# Editing a nanobody against a Bacillus DUF4258 protein

The starting design was a 122-residue nanobody modelled against a DUF4258 domain-containing protein from the Bacillus cereus group. All structures and binding effects here were computed, not measured.

Target: MSNSYFSYELSRIRKSLKEQRVLIGGHTELRCMKRGYFRKDIISCLNSGEITRVQNDSDDTKYIIEGEDSDGNPVVAVVAIRNMVEFDFKLVTFMPPVDNKRFSRVIGIKDTISYRVAI

Starting binder: QVQLQESGGGSVQAGGSLKLSCAASGRTSSIRRIGWFRQAPGQDREFVATIFRGGATYYADSVKGRFTISRDNAKNTGYLQMNSLKPEDTAVYYCAARRRPAGSWASGNYYWGQGTQVTVSS

The two are predicted to dock like this:
Amino acid sequence: MSNSYFSYELSRIRKSLKEQRVLIGGHTELRCMKRGYFRKDIISCLNSGEITRVQNDSDDTKYIIEGEDSDGNPVVAVVAIRNMVEFDFKLVTFMPPVDNKRFSRVIGIKDTISYRVAI
Amino acid sequence: QVQLQESGGGSVQAGGSLKLSCAASGRTSSIRRIGWFRQAPGQDREFVATIFRGGATYYADSVKGRFTISRDNAKNTGYLQMNSLKPEDTAVYYCAARRRPAGSWASGNYYWGQGTQVTVSS
Repeated sequence: MSNSYFSYELSRIRKSLKEQRVLIGGHTELRCMKRGYFRKDIISCLNSGEITRVQNDSDDTKYIIEGEDSDGNPVVAVVAIRNMVEFDFKLVTFMPPVDNKRFSRVIGIKDTISYRVAI
Repeated sequence: QVQLQESGGGSVQAGGSLKLSCAASGRTSSIRRIGWFRQAPGQDREFVATIFRGGATYYADSVKGRFTISRDNAKNTGYLQMNSLKPEDTAVYYCAARRRPAGSWASGNYYWGQGTQVTVSS
């Protein structure tokens, strides 16, 4: 279901993604890989998702984007405004949506890569 | 659902090669990615490589250029060719597969094998 309330902001993020102006830092990418997520999944989420929340915290604005990974499973991206010479946005977090009080589509915590260690 | 069986582990001297296999059985047509993770004693499980149904591959930096992941969709089998092996590659290697979600909740979509030991001696 489309969220037209943030359609302009989302179009800016998608344009920046296409122009390679969304920063994915090395530490963020390593955390993504540990969770079983790759650049293909990030691109899929940003192109398929909707902004569901905006967090404004002092000098920092972040968009919460709920979308799908490359397999079609729900996933959440947190994208911050940066407005730098080389980048307009930064990927801050990429995570499975496990909390149904925060996210509209969730996956079970047992279906996350970090939980796959046997109990 | 889906069962995964690893094979091809063993002991090899540094500089040697091994090829791991991950045979999938059951409802295999829904598998979208096959991957390998490894765990050495006292360490967290580490990502090694992933291959998607369409052929895209991803590798951990520590194995790029030495390891090659592939899959044979007709045999429902993933492979990890490990060349130029080092003692730090010693670990239990786990195959993982992820399938397309079914229903409104994305659950029950990730499967693990039992693991196969790889030991690289200097």

Numbering is sequential along each chain, not an antibody scheme. The binder's framework Phe47 and CDR2 residues Thr50, Phe52 and Tyr58 gathered around target Phe38, the last two also touching Lys40. In CDR1, Arg33 formed salt bridges with target Asp41 and Asp71, while CDR3 lay along target Gly72 and Asn73. Each step edited the incumbent, the best design up to that point.

## 1. F52R + N109R

Modeling suggested that, upon F52R + N109R, the binder lost much of its affinity. No reliable pose emerged. Phe52 had rested against target Phe38 and Lys40, and CDR3's Asn109 had hydrogen-bonded to target Asn73. Placing arginine beside Lys40 may have caused repulsion, though either edit could have been responsible.

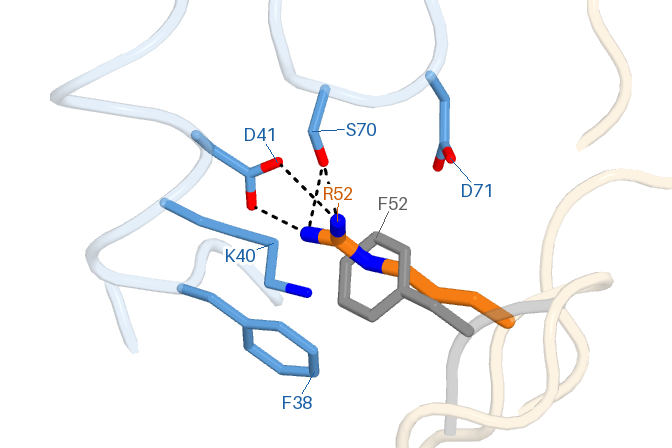
F52R, with the old side chain gray, the new one orange, and target residues including Phe38 and Lys40 blue. Here and below, any dashes link polar atoms that lie close in one sampled model; the text follows the consensus of the predictions, so the two can differ.

## 2. F52Y + R99L + N109G

Introducing F52Y + R99L + N109G increased the predicted affinity, making this the incumbent. In a shifted pose, Tyr52 left target Phe38 but kept Lys40, reached Ser70 and hydrogen-bonded to Asp41, plausibly through its added hydroxyl. In CDR3, Arg99 had only grazed target Asn73; Leu99 bonded to it through the backbone, while Gly109 gave up Asn109's bond. Binder Arg100 also gained a hydrogen bond to target Gly72. No single edit could be credited.

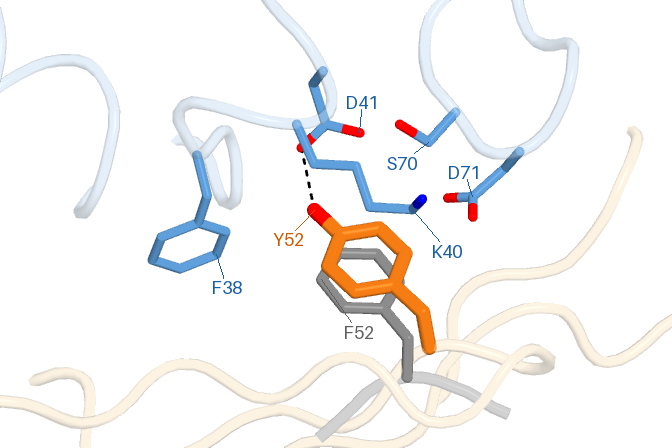
F52Y with target Phe38, Lys40, Asp41 and Ser70.

## 3. R33K + A56V

Swapped into the incumbent, R33K + A56V boosted predicted binding, and both edits were carried forward. Lys33 kept arginine's salt bridges and its hydrogen bond to the target's Gly36 backbone, and added packing against Asp71. CDR2's Val56 touched target Lys40 as alanine had, while Tyr52 traded Ser70 for Phe38. A snugger fit was one possible explanation.

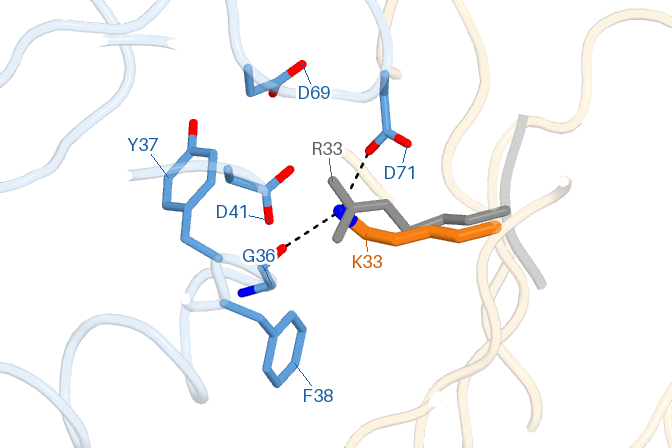
R33K with target Gly36, Asp41 and Asp71.

## 4. K33R + V56S

With K33R + V56S, the modelled association deteriorated. Arg33 kept the polar contacts but lost the packing on target Asp71, and Tyr52 moved from Phe38 back to Ser70. Ser56 still touched target Lys40, though it offered less nonpolar surface than valine. The step 3 design stayed the incumbent.

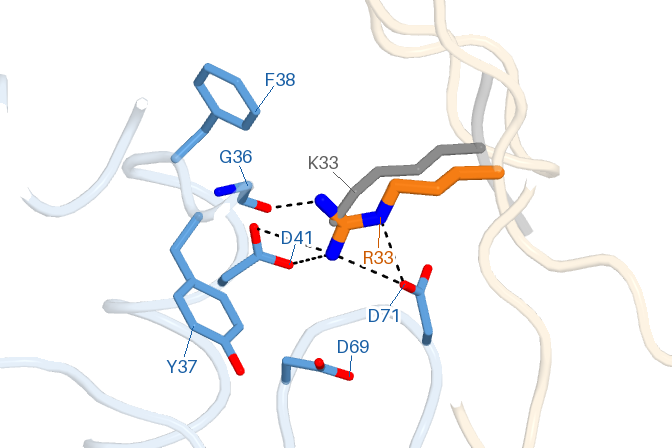
K33R with target Gly36, Asp41 and Asp71.

## 5. Y52E + R100Y + G108Q

The Y52E + R100Y + G108Q variant was predicted to bind far more weakly than the incumbent. Its pose was uncertain. Glutamate replaced a ring that lay against target Asp41 and Asp71, probably inviting repulsion. Tyrosine could not reproduce Arg100's salt bridge to target Glu68. CDR3's Gly108 had only brushed target Arg35.

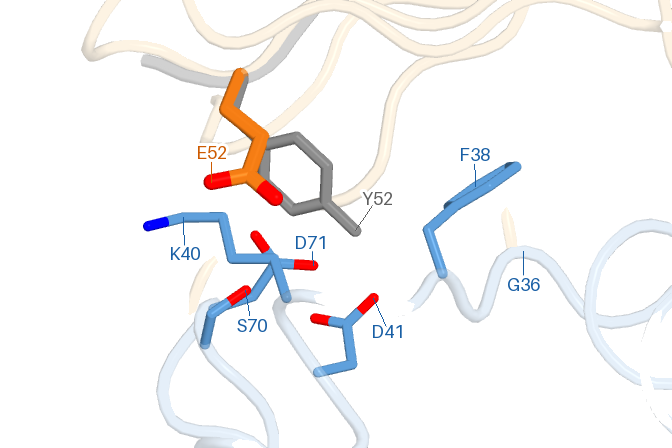
Y52E laid onto the earlier pose, with target Phe38, Lys40, Asp41 and Asp71.

## 6. T50P + R98S

Upon T50P + R98S, modeling indicated a large loss of affinity. The binder found no dependable placement. Thr50 had touched target Phe38, and proline may have distorted its strand. Serine was probably too short to replace CDR3's Arg98, which had bonded to the target's Arg35 backbone and leaned on Asp71.

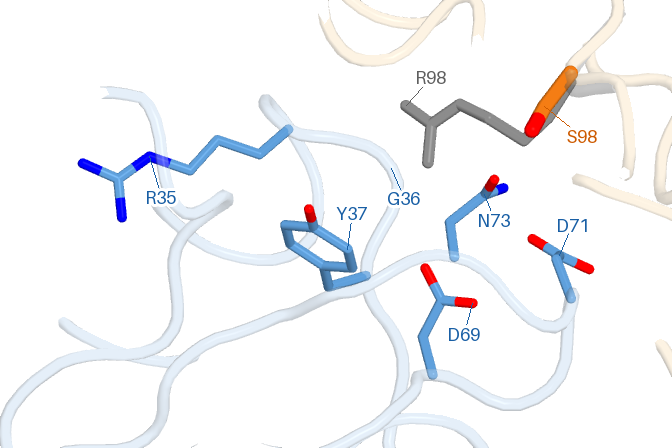
R98S laid onto the earlier pose, with target Arg35 and Asp71.

## 7. K33R + V56A + Y58R

Introducing K33R + V56A + Y58R sharply decreased the predicted affinity. The first two edits restored the step 2 sequence, and with it the earlier contacts at positions 33 and 52, so the extra loss pointed to Y58R. Arg58 still touched target Phe38 and gained a salt bridge to Glu29, but lost tyrosine's packing and backbone hydrogen bond at Lys40. The new charge pair apparently did not compensate.

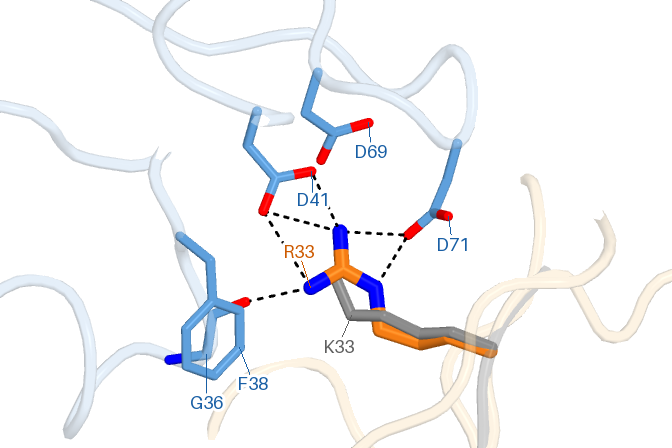
K33R with the old binder laid onto the new pose, near target Gly36, Asp41 and Asp71.

## 8. Y52P + A102V + Y110W

Placed in the incumbent, Y52P + A102V + Y110W severely impaired predicted binding. Pro52 kept none of tyrosine's contacts, and binder Tyr58 let go of target Lys40, suggesting a disturbed CDR2. In CDR3, Val102 touched target Asn73 without alanine's backbone hydrogen bond. Trp110 stayed against target Gly36 and added a bond to the Arg35 backbone, evidently too little to offset the losses.

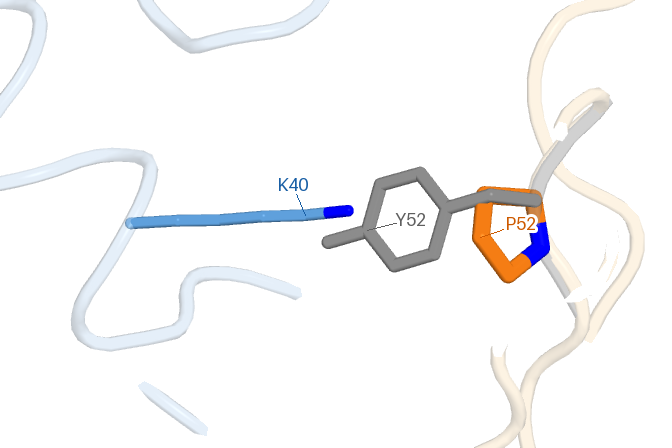
Y52P with the old binder laid onto the new pose, near target Lys40.

## 9. A102G + W105F

With A102G + W105F, the modelled association worsened greatly. No convincing pose remained. Ala102 had bonded to target Asn73 through its backbone, and Trp105 had rested on target Pro96. Glycine may have loosened CDR3, while phenylalanine offered a smaller ring.

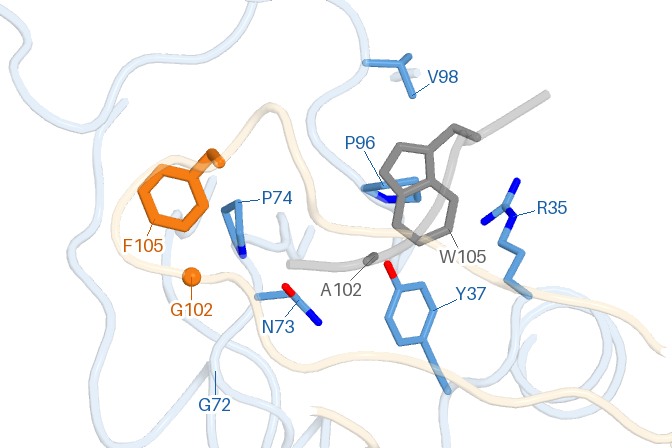
A102G + W105F laid onto the earlier pose, with target Asn73 and Pro96.

## 10. R32Q + T50F

The R32Q + T50F binder was expected to bind much more weakly than the incumbent. CDR1's Gln32 touched target Asp71 as arginine had, but without the complementary charge. Phe50 only skimmed target Gly36 and Phe38, perhaps being too bulky for threonine's place. The pose shifted, and binder Arg98 and Arg100 lost their hydrogen bonds to the target backbone, although Arg98 gained a salt bridge to Asp69.

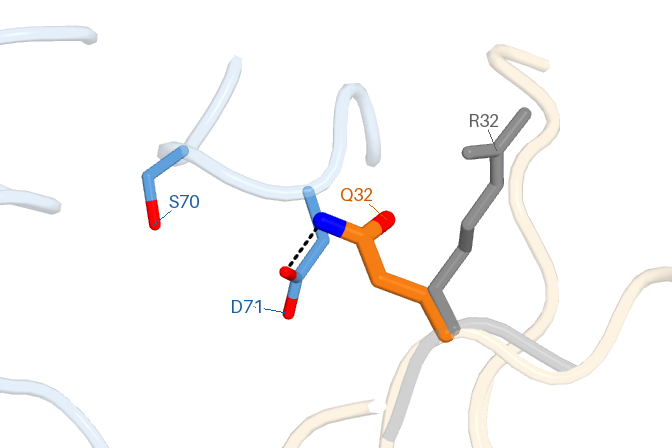
R32Q with the old binder laid onto the new pose, near target Ser70 and Asp71.

## 11. R32K + A102F + Y110W

Modeling suggested that R32K + A102F + Y110W cost the binder affinity. Lys32 and Trp110 kept their predecessors' contacts with target Asp71 and Gly36. Phe102 retained the backbone bond and added packing on target Asn73 and Ile107. However, the pose moved and binder Lys33 lost its salt bridge to Asp41 and its packing on Asp71, which may have outweighed the added contacts.

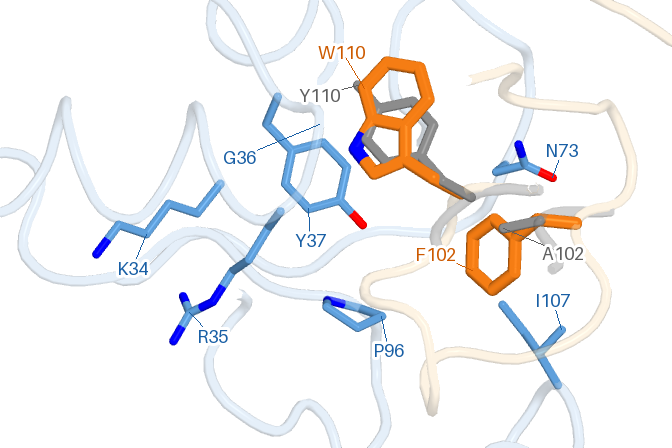
A102F + Y110W with the old binder laid onto the new pose, near target Gly36, Asn73 and Ile107.

## 12. T50I + Y58F

Introducing T50I + Y58F greatly reduced the predicted affinity. Both new residues still touched target Phe38, but Phe58 lost the packing and backbone hydrogen bond at Lys40. As in step 7, this suggested that tyrosine's hydroxyl helped hold that helix, although T50I could also have contributed.

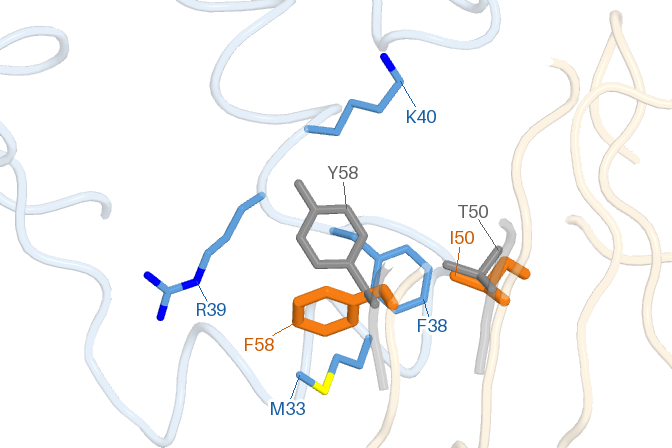
T50I + Y58F with target Met33, Phe38 and Lys40.

## 13. R32H + K33R + Y58K

Swapped into the incumbent, R32H + K33R + Y58K badly weakened predicted binding. The pose could not be trusted. Histidine likely reduced the positive charge beside target Asp71, and Lys58 put a like charge where tyrosine had held target Lys40. Arg33 had docked in earlier designs, making it the less likely cause.

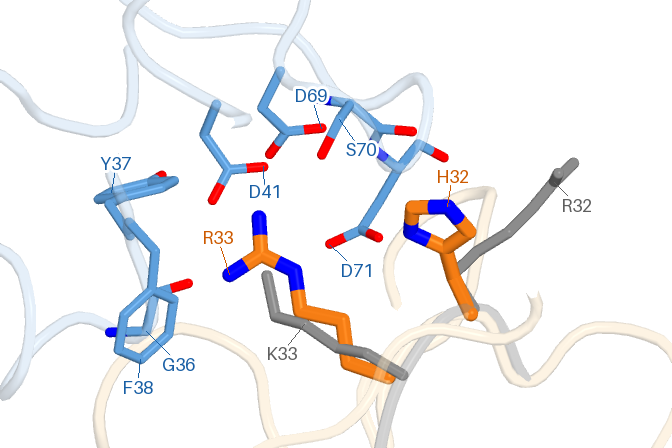
R32H + K33R laid onto the earlier pose, with target Gly36, Asp41 and Asp71.

## 14. Y52L + Y58R

With Y52L + Y58R, the computed association deteriorated drastically. No clear pose was found. Both rings against target Phe38 and Lys40 were gone, and leucine could not replace Tyr52's hydrogen bond to Asp41. Arg58 had still allowed a pose in step 7, so losing Tyr52 probably added to the damage.

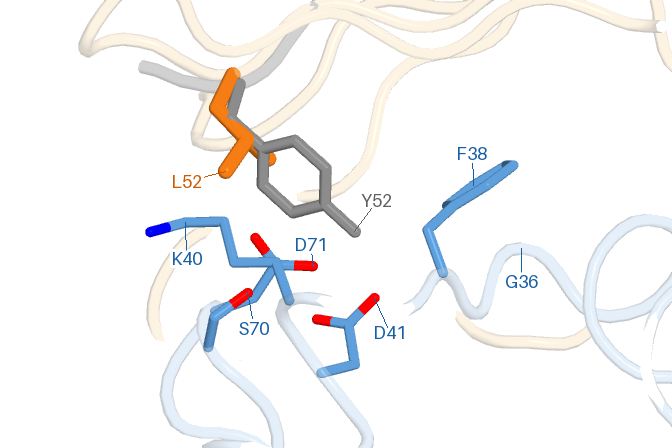
Y52L laid onto the earlier pose, with target Phe38, Lys40 and Asp41.

## 15. R32K + Y52E + W105F

The R32K + Y52E + W105F variant was predicted to bind far less well than the incumbent. It too lacked a reliable pose. Lys32 preserved the charge near target Asp71, but Glu52 again brought an acid toward Asp41 and Asp71, and Phe105 shrank the ring that had met Pro96. Their separate effects remained unknown.

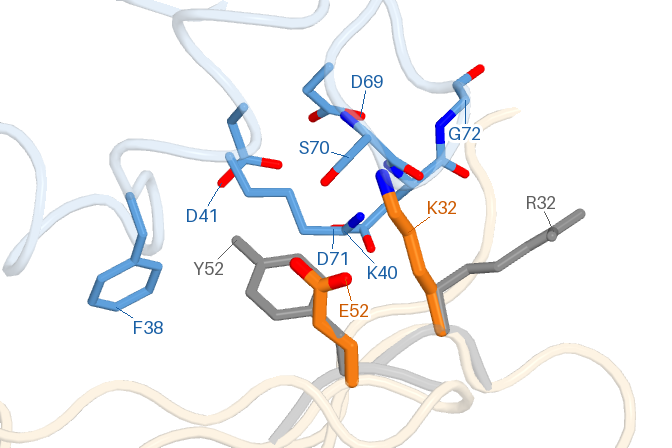
R32K + Y52E laid onto the earlier pose, with target Lys40, Asp41 and Asp71.

## What this target wants

The best design came from step 3 and carried R33K + F52Y + A56V + R99L + N109G. It was predicted to bind far better than the start, with a confidently modelled interface.

Final binder: QVQLQESGGGSVQAGGSLKLSCAASGRTSSIRKIGWFRQAPGQDREFVATIYRGGVTYYADSVKGRFTISRDNAKNTGYLQMNSLKPEDTAVYYCAARLRPAGSWASGGYYWGQGTQVTVSS

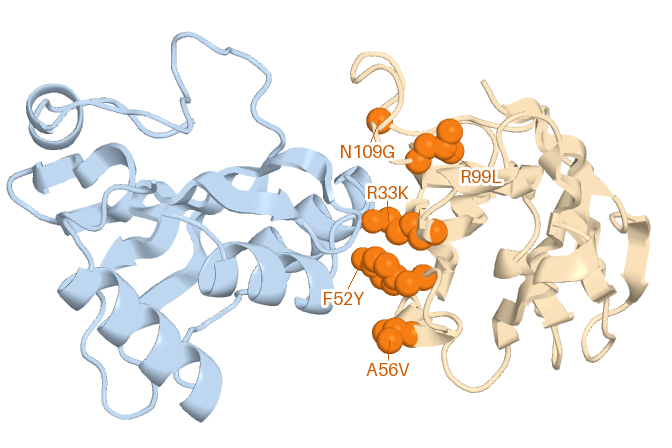
The final complex, with the target pale blue, the binder pale orange and side chains changed from the start as orange spheres.

The predictions favored tyrosines at binder positions 52 and 58, packing on target Phe38 and Lys40 while hydrogen-bonding to Asp41 and the Lys40 backbone. Phe47, a small Thr50 and a nonpolar Val56 completed that patch. The target's acids suited positive partners: Lys33 between Asp41 and Asp71, Arg32 and Arg98 beside Asp71, and Arg100 at Glu68. CDR3 also contributed backbone bonds from Leu99 and Ala102 to target Asn73, and Trp105 against Pro96.

The predictions disfavored designs with charge or proline at 52, any tested replacement of Thr50 or Tyr58, or a smaller ring at 105. Because edits always came in groups, these preferences were inferences, but new contacts repeatedly failed to make up for losing the hold on target Lys40 and Asp41.